# Side-chain replacements in a minibinder against a Rhodococcus MarR-type protein

The target is an HTH marR-type domain-containing protein from Rhodococcus. The site is mainly an arginine-rich helix near the end of the sequence shown, together with the loop that follows it.

Target sequence: MSPLFPVDGFRVLDSMLTNARRVSRELNTILAEIGLREDSWRTLLALEARPGMLMSDIAEALTVSNATVTRLVNDLVDEGSVYRKPGPDDGRSIVVHLSRQGRQRLARANALIEGRLDFTPIAPSFHTLSR

The binder has 94 residues and faces the site with its second and third helices.

Starting binder sequence: MSEFYKEFKEKYDRLEKKVAEGVTEENRKKIFRLYAEISGFVDDEFAEQHRKIAAGELTDEEEENFEELEEEVDDEMYDLYQKIRDKVDELANQ

Predicted starting complex, target first:
């Protein structure tokens, strides 16, 4: 069995994590102007793409815990950006929907990001890999 | 209310015309900044109206009229956002 990572493969993983952290910091700086955080924005994005998501579907889409989703959704409900309603299974499940206010909040967030984000990722060096 | 909507439509129509004239890589960021400015203008007015509602300064009729206006403006703003996104998606596919 080959090693899981060639020598410079660890540098690629580190670069991906570093760039993700840098993007996250810049996004949170931009989003702070309208009182949003990255995870809240990602939740609104997911709900725009797919109307009516289960709490577990949101957790899976964002790759976060169910407890984290509960907190995110509670905050978004409190500000009027999303709402819960009974699912199509006779209400045994709860689905989360993007509200009209949430749609507009997402559009403003996306416009701020598009207008201000100036991100150039740091590319990993592959020089040593080629030898 | 009517003064707000008139000013909103002036800003909206100006940006919509600019978007219809063309979205390029050179003007894309400015177009989104202008959208965000209109959205901020709308948010400031809505925050003031919500303050008045909470303070009991509007009649029931005035509150209902504001709710209708709020819904209409939000729909128009989202439609404009989608028009901008459509133009940007066309750029990405060239």

All structures and effects on binding described here are computed rather than measured, and they may be mistaken. Each round makes one or more replacements in the baseline, meaning the best design so far.

## Round 1: Phe32→Val

Q: Binder Phe32, on helix 2, rests against target Ala111 and Glu114. What happens with valine in its place?

A: The replacement is computed to be strongly unfavorable, and the baseline stands. No reliable bound arrangement emerges, probably because valine is too short to cover the surface that the ring covers.

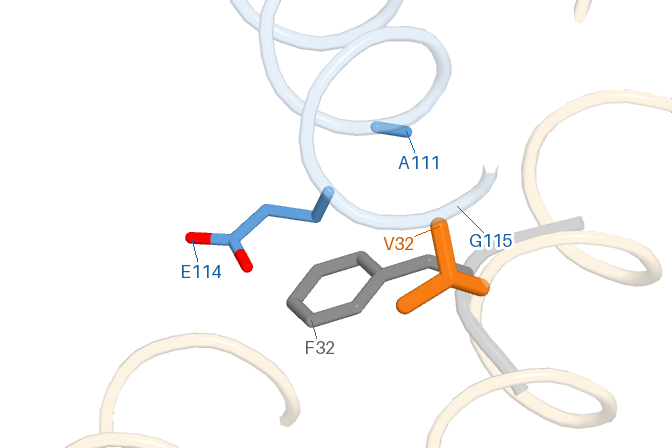
Phe32→Val is overlaid on the baseline pose near target Ala111 and Glu114, with the old side chain gray, the new one orange and target residues blue. These views use one predicted model apiece and draw its polar contacts as dashes; only those that persist from model to model count as bonds in the text.

## Round 2: Lys29→Glu + Glu71→Lys

Q: Binder Lys29, on helix 2, hydrogen-bonds to the backbone of target Glu114 and Leu117 and touches Gly115. Binder Glu71, on helix 3, forms a salt bridge with target Arg100. What does reversing both charges do?

A: The pair is computed to be unfavorable and is dropped. Contact with target Gly115 and Arg100 persists, but the hydrogen bonds and salt bridge disappear. Either loss could matter: glutamate cannot donate to backbone carbonyls, and lysine carries the same charge as arginine.

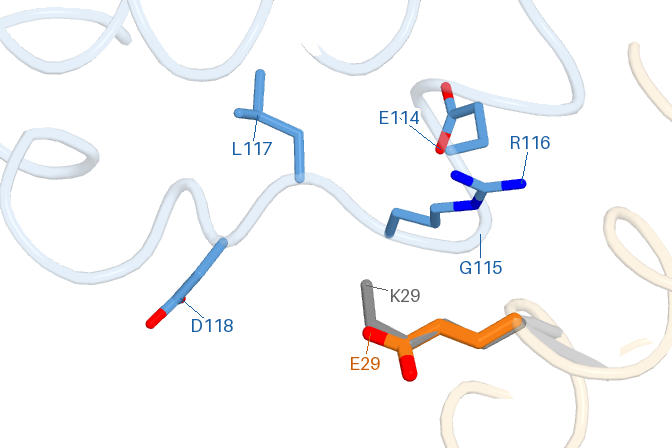
Lys29→Glu is shown beside target Glu114 through Asp118.

## Round 3: Tyr35→Ser

Q: On helix 2, binder Tyr35 hydrogen-bonds to target Gln104 and lies over Ala107 and Ala111. How does serine compare?

A: Serine is computed to be highly unfavorable, so tyrosine stays. The binder cannot be placed with confidence. Serine keeps a hydroxyl, but likely lacks both the reach and the broad face needed to cover two small alanines.

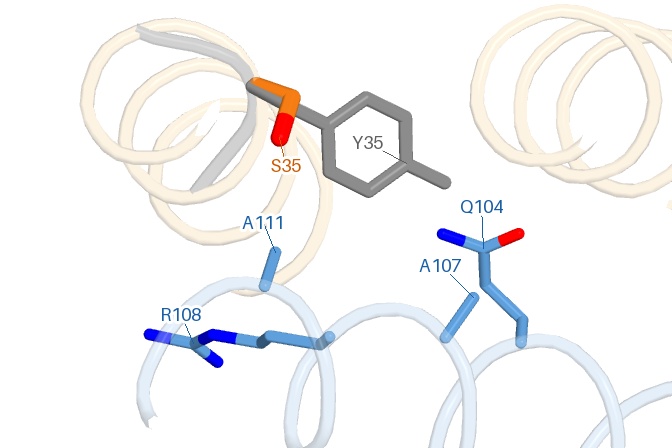
Tyr35→Ser is overlaid on the baseline pose near target Gln104, Ala107 and Ala111.

## Round 4: Arg33→Gln + Glu71→Asp

Q: Binder Arg33, on helix 2, touches target Gly115 and hydrogen-bonds to its backbone, while binder Glu71 pairs with target Arg100. What follows from glutamine and aspartate here?

A: The computed effect is about neutral, and the baseline is unchanged. Both new residues reproduce the old contacts, although binder Tyr35 loses touch with target Ala107. A neutral hydrogen-bond donor and a shorter acid apparently do much the same jobs.

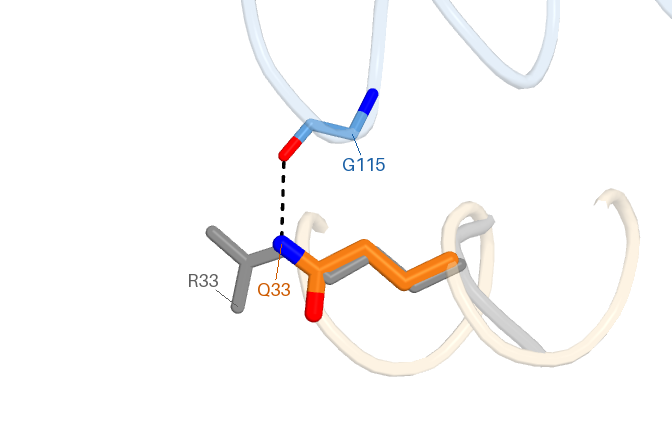
Arg33→Gln is shown beside target Gly115.

## Round 5: Asp74→His

Q: Binder Asp74, on helix 3, sits against target Arg100 and Gln104. How does histidine fare there?

A: It is computed to be strongly unfavorable and is discarded. With no dependable model of the complex, the cause is uncertain, but a rigid, polar ring may fit poorly against these two long side chains.

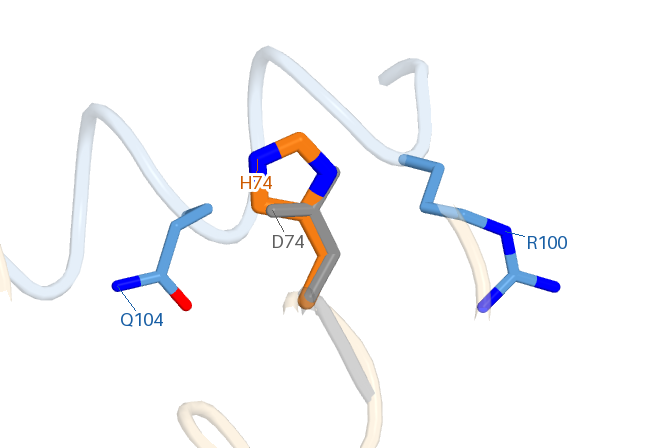
Asp74→His is overlaid on the baseline pose near target Arg100 and Gln104.

## Round 6: Phe32→Gln + Met77→His

Q: Binder Phe32 covers target Ala111 and Glu114, whereas binder Met77, on helix 3, only grazes target Gln104. What if both become more polar?

A: Together the replacements are computed to be very unfavorable, and neither is kept. No convincing complex is predicted. Losing the aromatic ring at position 32 is a plausible cause given round 1, though histidine may contribute.

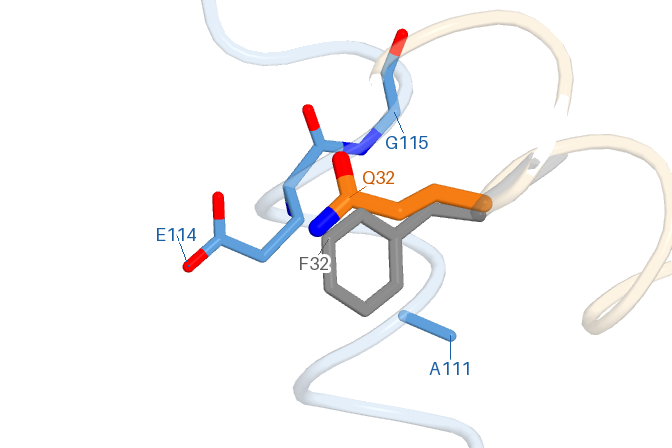
Phe32→Gln is overlaid on the baseline pose near target Ala111 and Glu114.

## Round 7: Tyr81→Phe + Arg85→Leu

Q: On helix 3, binder Tyr81 contacts target Ala107 and Asn110, hydrogen-bonding to the latter, and binder Arg85 forms a salt bridge with target Glu114. What do two nonpolar replacements do?

A: Their effect is computed to be strongly unfavorable, leaving the baseline in place. The binder's position becomes uncertain. Phenylalanine lacks the hydroxyl and leucine the charge, so one or both polar links may help anchor this helix.

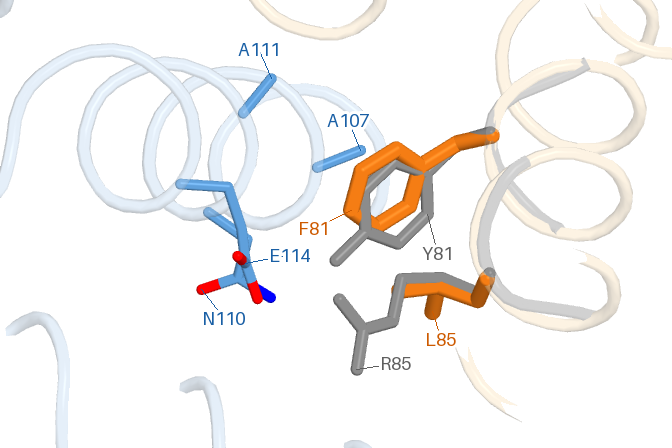
Tyr81→Phe + Arg85→Leu is overlaid on the baseline pose near target Ala107, Asn110 and Glu114.

## Round 8: Lys29→Gly + Arg85→Ala

Q: Binder Lys29 reaches the backbone of target Glu114 and Leu117, and binder Arg85 pairs with the side chain of that same glutamate. What happens when both are cut back?

A: This variant is computed to be highly unfavorable and is set aside. It has no well-defined bound position. Removing two positive groups near target Glu114 could explain this, and glycine may also loosen helix 2.

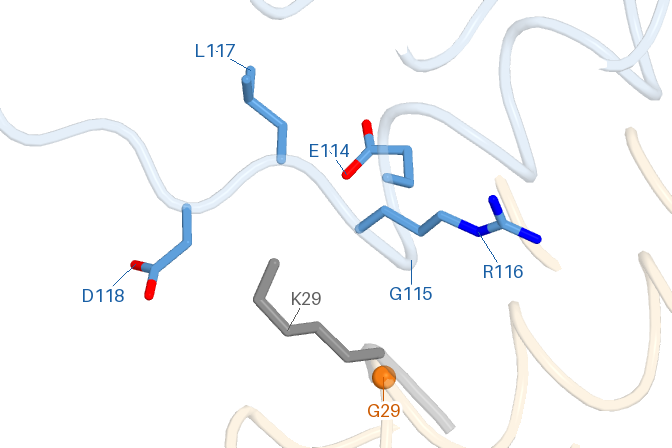
Lys29→Gly is overlaid on the baseline pose near target Glu114 through Asp118.

## Round 9: Arg28→Leu + Phe32→Ala + Ala36→Thr + Asp75→Met

Q: On binder helix 2, Arg28 pairs with target Glu114, Phe32 covers target Ala111 and Glu114, and Ala36 touches target Leu112. On helix 3, Asp75 forms salt bridges with target Arg100 and Arg103. How do these four replacements fare?

A: The set is computed to be strongly unfavorable, and none carries forward. No trustworthy complex results. The new side chains cannot supply the ring or the salt bridges, a likely explanation, but their separate effects are unknown.

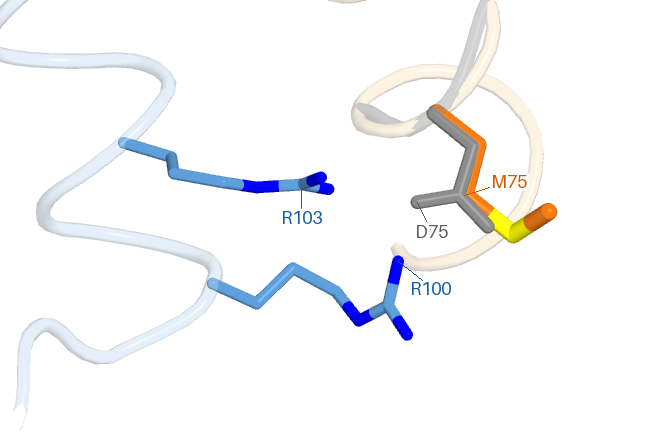
Asp75→Met is overlaid on the baseline pose near target Arg100 and Arg103.

## Round 10: Lys29→Arg + Ser39→Ala

Q: Binder Lys29 bonds to the backbone of target Glu114 and Leu117, and binder Ser39, on helix 2, lies against target Arg108. What do arginine and alanine do?

A: The pair is computed to be favorable and becomes the baseline. Binder Arg29 still touches target Gly115 and hydrogen-bonds to the backbone of Arg116 and Leu117, while binder Ala39 keeps the contact with target Arg108. The gain could come from the shifted hydrogen bonding, alanine's preference for helices, or both.

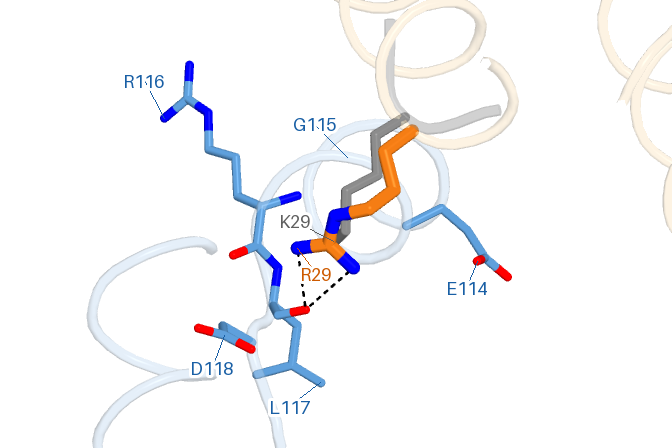
Lys29→Arg is shown beside target Glu114 through Asp118.

## Round 11: Asp43→Leu

Q: Binder Asp43, on helix 2, rests against target Arg108 and forms a salt bridge with it. How does leucine compare?

A: Leucine is computed to be very unfavorable, so aspartate remains. Leu43 meets target Gln104 and Arg105 instead. Elsewhere, binder Arg33 gains contact with target Arg116, and binder Tyr81 loses its hold on target Asn110. The new packing apparently cannot make up for the lost polar links.

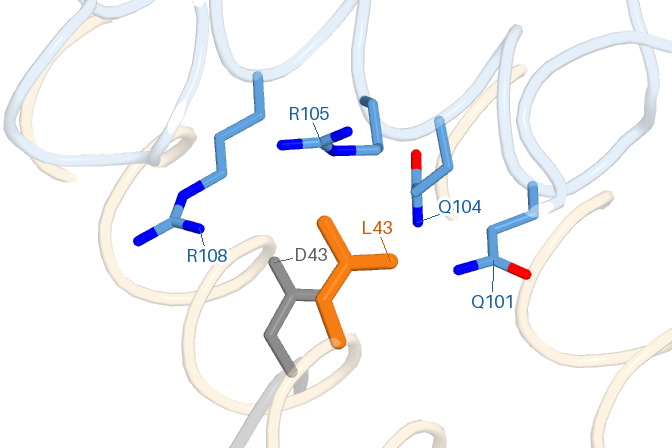
Asp43→Leu is shown beside target Gln104, Arg105 and Arg108.

## Round 12: Arg29→Ala + Ala36→Glu

Q: Binder Arg29 bonds to the target loop at Arg116 and Leu117, and binder Ala36 touches target Leu112. What if the first shrinks and the second becomes acidic?

A: The combination is computed to be strongly unfavorable and is dropped. Binder Glu36 keeps the contact with target Leu112 and adds a salt bridge to Arg108, but binder Ala29 only brushes target Glu114 and Gly115. The lost backbone bonds may outweigh the new bridge, or glutamate may crowd the interface.

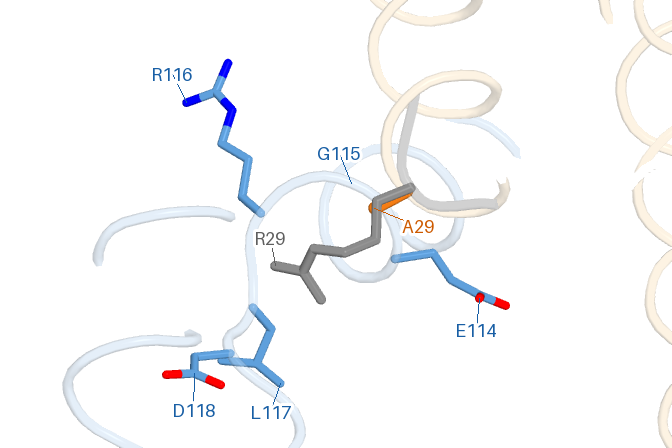
Arg29→Ala is shown beside target Glu114 through Asp118.

## Round 13: Gln82→Arg

Q: Binder Gln82, on helix 3, has no consistent contact with the target. What does arginine do here?

A: It is computed to be essentially neutral and is not adopted. Arg82 just grazes target Glu48, probably too lightly for the opposite charges to matter.

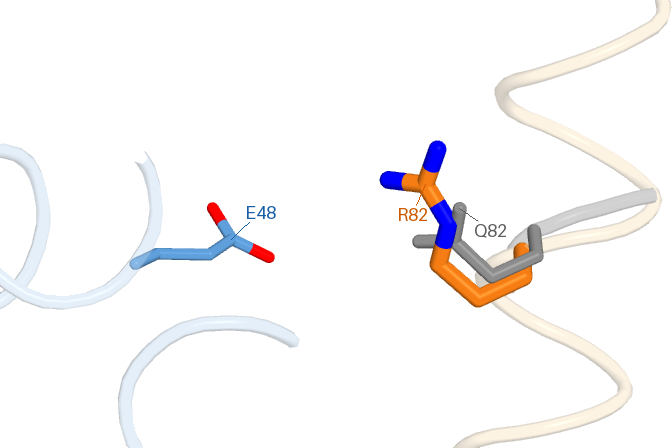
Gln82→Arg is shown beside target Glu48.

## Round 14: Arg29→Asn + Glu71→Ala

Q: Binder Arg29 touches target Gly115 and bonds to the loop backbone, while binder Glu71 only skims target Arg100 in this baseline. What comes of shortening both?

A: The result is computed to be highly unfavorable, and the baseline holds. Binder Asn29 scarcely reaches target Glu114 and Gly115. Binder Ala71 settles against target Arg100, and binder Met77 against target Gln104. As in round 12, the missing loop bonds are a likely cause, though neither round isolates them.

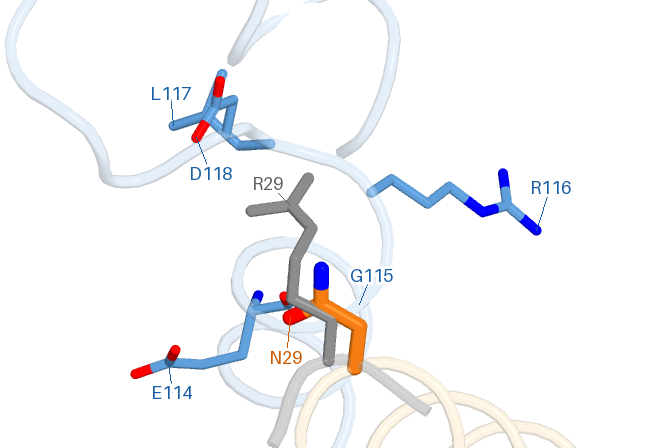
Arg29→Asn is shown beside target Glu114 through Asp118.

## Round 15: Asp74→Ala

Q: Binder Asp74 lies against target Arg100 and Gln104. What happens with alanine there?

A: Alanine is computed to be strongly unfavorable and is not kept. The complex is no longer modelled reliably. A lone methyl group may leave too little contact with this part of the target helix.

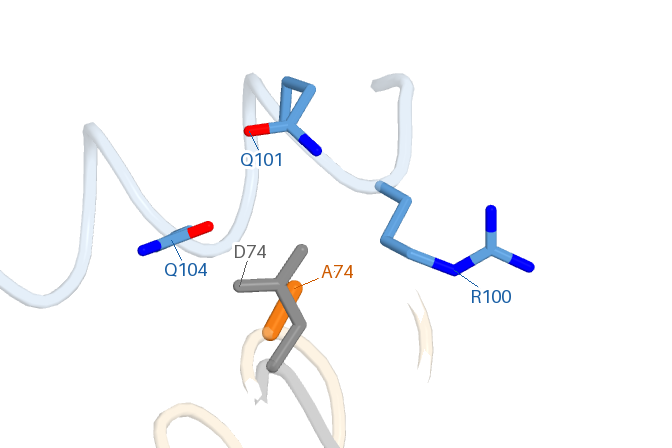
Asp74→Ala is shown beside target Arg100, Gln101 and Gln104.

## Round 16: Arg33→His + Asp74→Tyr

Q: Binder Arg33 hydrogen-bonds to the backbone of target Gly115, and binder Asp74 meets target Arg100 and Gln104. How do rings fare at both positions?

A: They are computed to be very unfavorable together, so both are discarded. No clear binding arrangement emerges. Tyrosine may fit awkwardly at 74, as suggested for histidine in round 5, and His33 may fail to reach the target backbone.

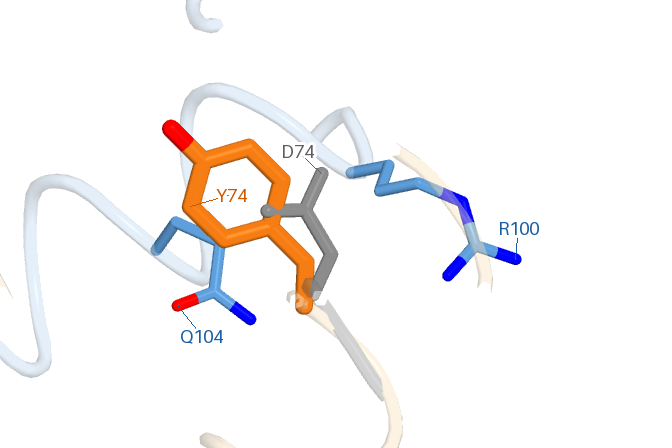
Asp74→Tyr is overlaid on the baseline pose near target Arg100 and Gln104.

## Round 17: Phe32→Trp

Q: Binder Phe32 rests against target Ala111 and Glu114. What happens with tryptophan in its place?

A: Tryptophan is computed to be favorable and enters the baseline. It keeps both contacts. Binder Ala36 now also touches target Ala111, and binder Arg85 gains a salt bridge with target Glu48, although binder Arg29 loses its bond to target Arg116. A broader ring probably covers this patch more fully, consistent with the poor showing of variants carrying valine, glutamine or alanine here.

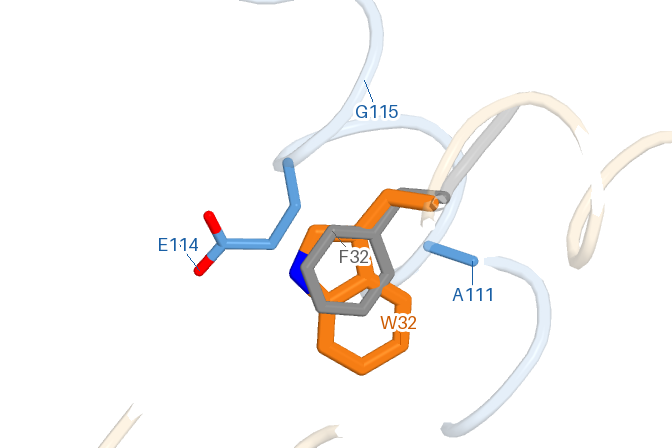
Phe32→Trp is shown beside target Ala111, Glu114 and Gly115.

## Round 18: Arg14→Lys + Arg29→Lys + Glu48→Lys + Asp74→Leu

Q: Binder Arg14, on helix 1, and the binder's own Glu48, on helix 2, make no lasting target contact. Binder Arg29 now bonds to the backbone of target Leu117, and binder Asp74 touches target Arg100. How do these four replacements fare?

A: The set is computed to be strongly favorable, and all four carry forward. Binder Leu74 lies against target Arg100, Gln101 and Gln104. Binder Lys29 keeps the bond to target Leu117 and touches Gly115, while the other two new lysines make no consistent contact. Binder Asp43 gains a hydrogen bond to target Gln104, and binder Asp75 gains packing against target Arg100.

Leucine may fit the carbon stretches of its neighbours better than a methyl group or a rigid ring does. It is never tried alone, however, and the lysines or the shift in overall charge may contribute.

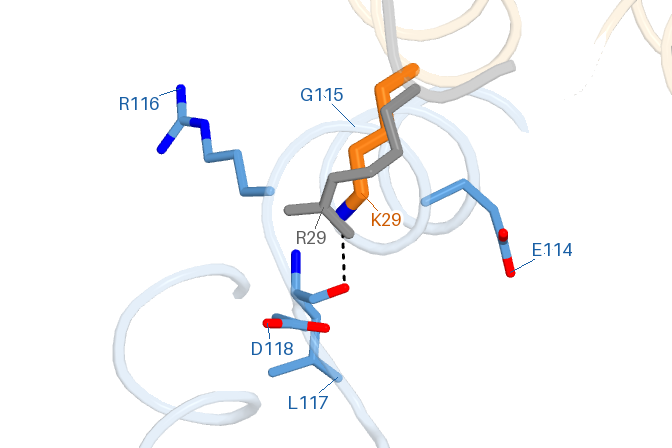
Arg29→Lys is shown beside target Glu114 through Asp118.

## The resulting design

The best design is the one from round 18, computed to be far more favorable than the start. It carries Arg14→Lys + Phe32→Trp + Ser39→Ala + Glu48→Lys + Asp74→Leu, with position 29 back at its original lysine.

Final binder sequence: MSEFYKEFKEKYDKLEKKVAEGVTEENRKKIWRLYAEIAGFVDDEFAKQHRKIAAGELTDEEEENFEELEEEVLDEMYDLYQKIRDKVDELANQ

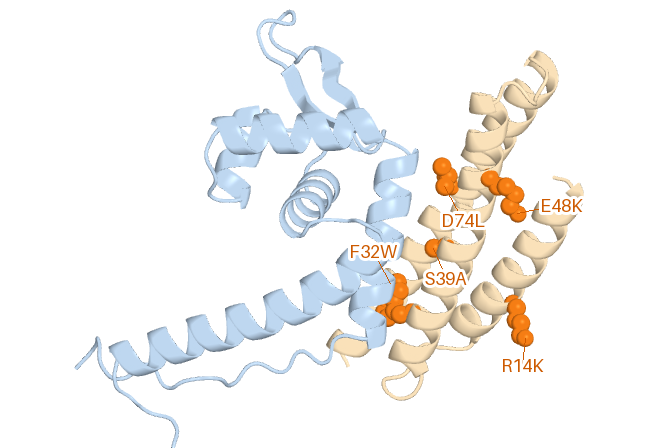
The final complex shows the target in pale blue and the binder in pale orange, with side chains that differ from the start as orange spheres.

## What this target wants from a binder

At the centre of the site, the predictions favor aromatic rings over target Ala107 and Ala111: tryptophan at binder position 32 and tyrosine at 35, alongside the retained Tyr81. Small alanines at binder positions 36 and 39 face target Leu112 and Arg108.

At the target loop, they favor a long, positive hydrogen-bond donor, lysine or arginine, at binder position 29. Arginine or glutamine appears to serve at 33.

Around the edges, the preferred models match charges. Binder Asp43 pairs with target Arg108, binder Glu71 and Asp75 with target Arg100, and binder Arg28 with target Glu114. Binder Arg85 and Tyr78 both engage target Glu48. Among these binder residues, only Asp43 is tested alone. Leucine at binder position 74 belongs to the most favorable combination.

The predictions argue against shrinking binder residues 32 or 35, putting alanine or a ring at 74, or trading the acid at 43 for leucine. On evidence from combined replacements, they also disfavor short or acidic side chains at 29, and removing the polar groups of 81 and 85 together.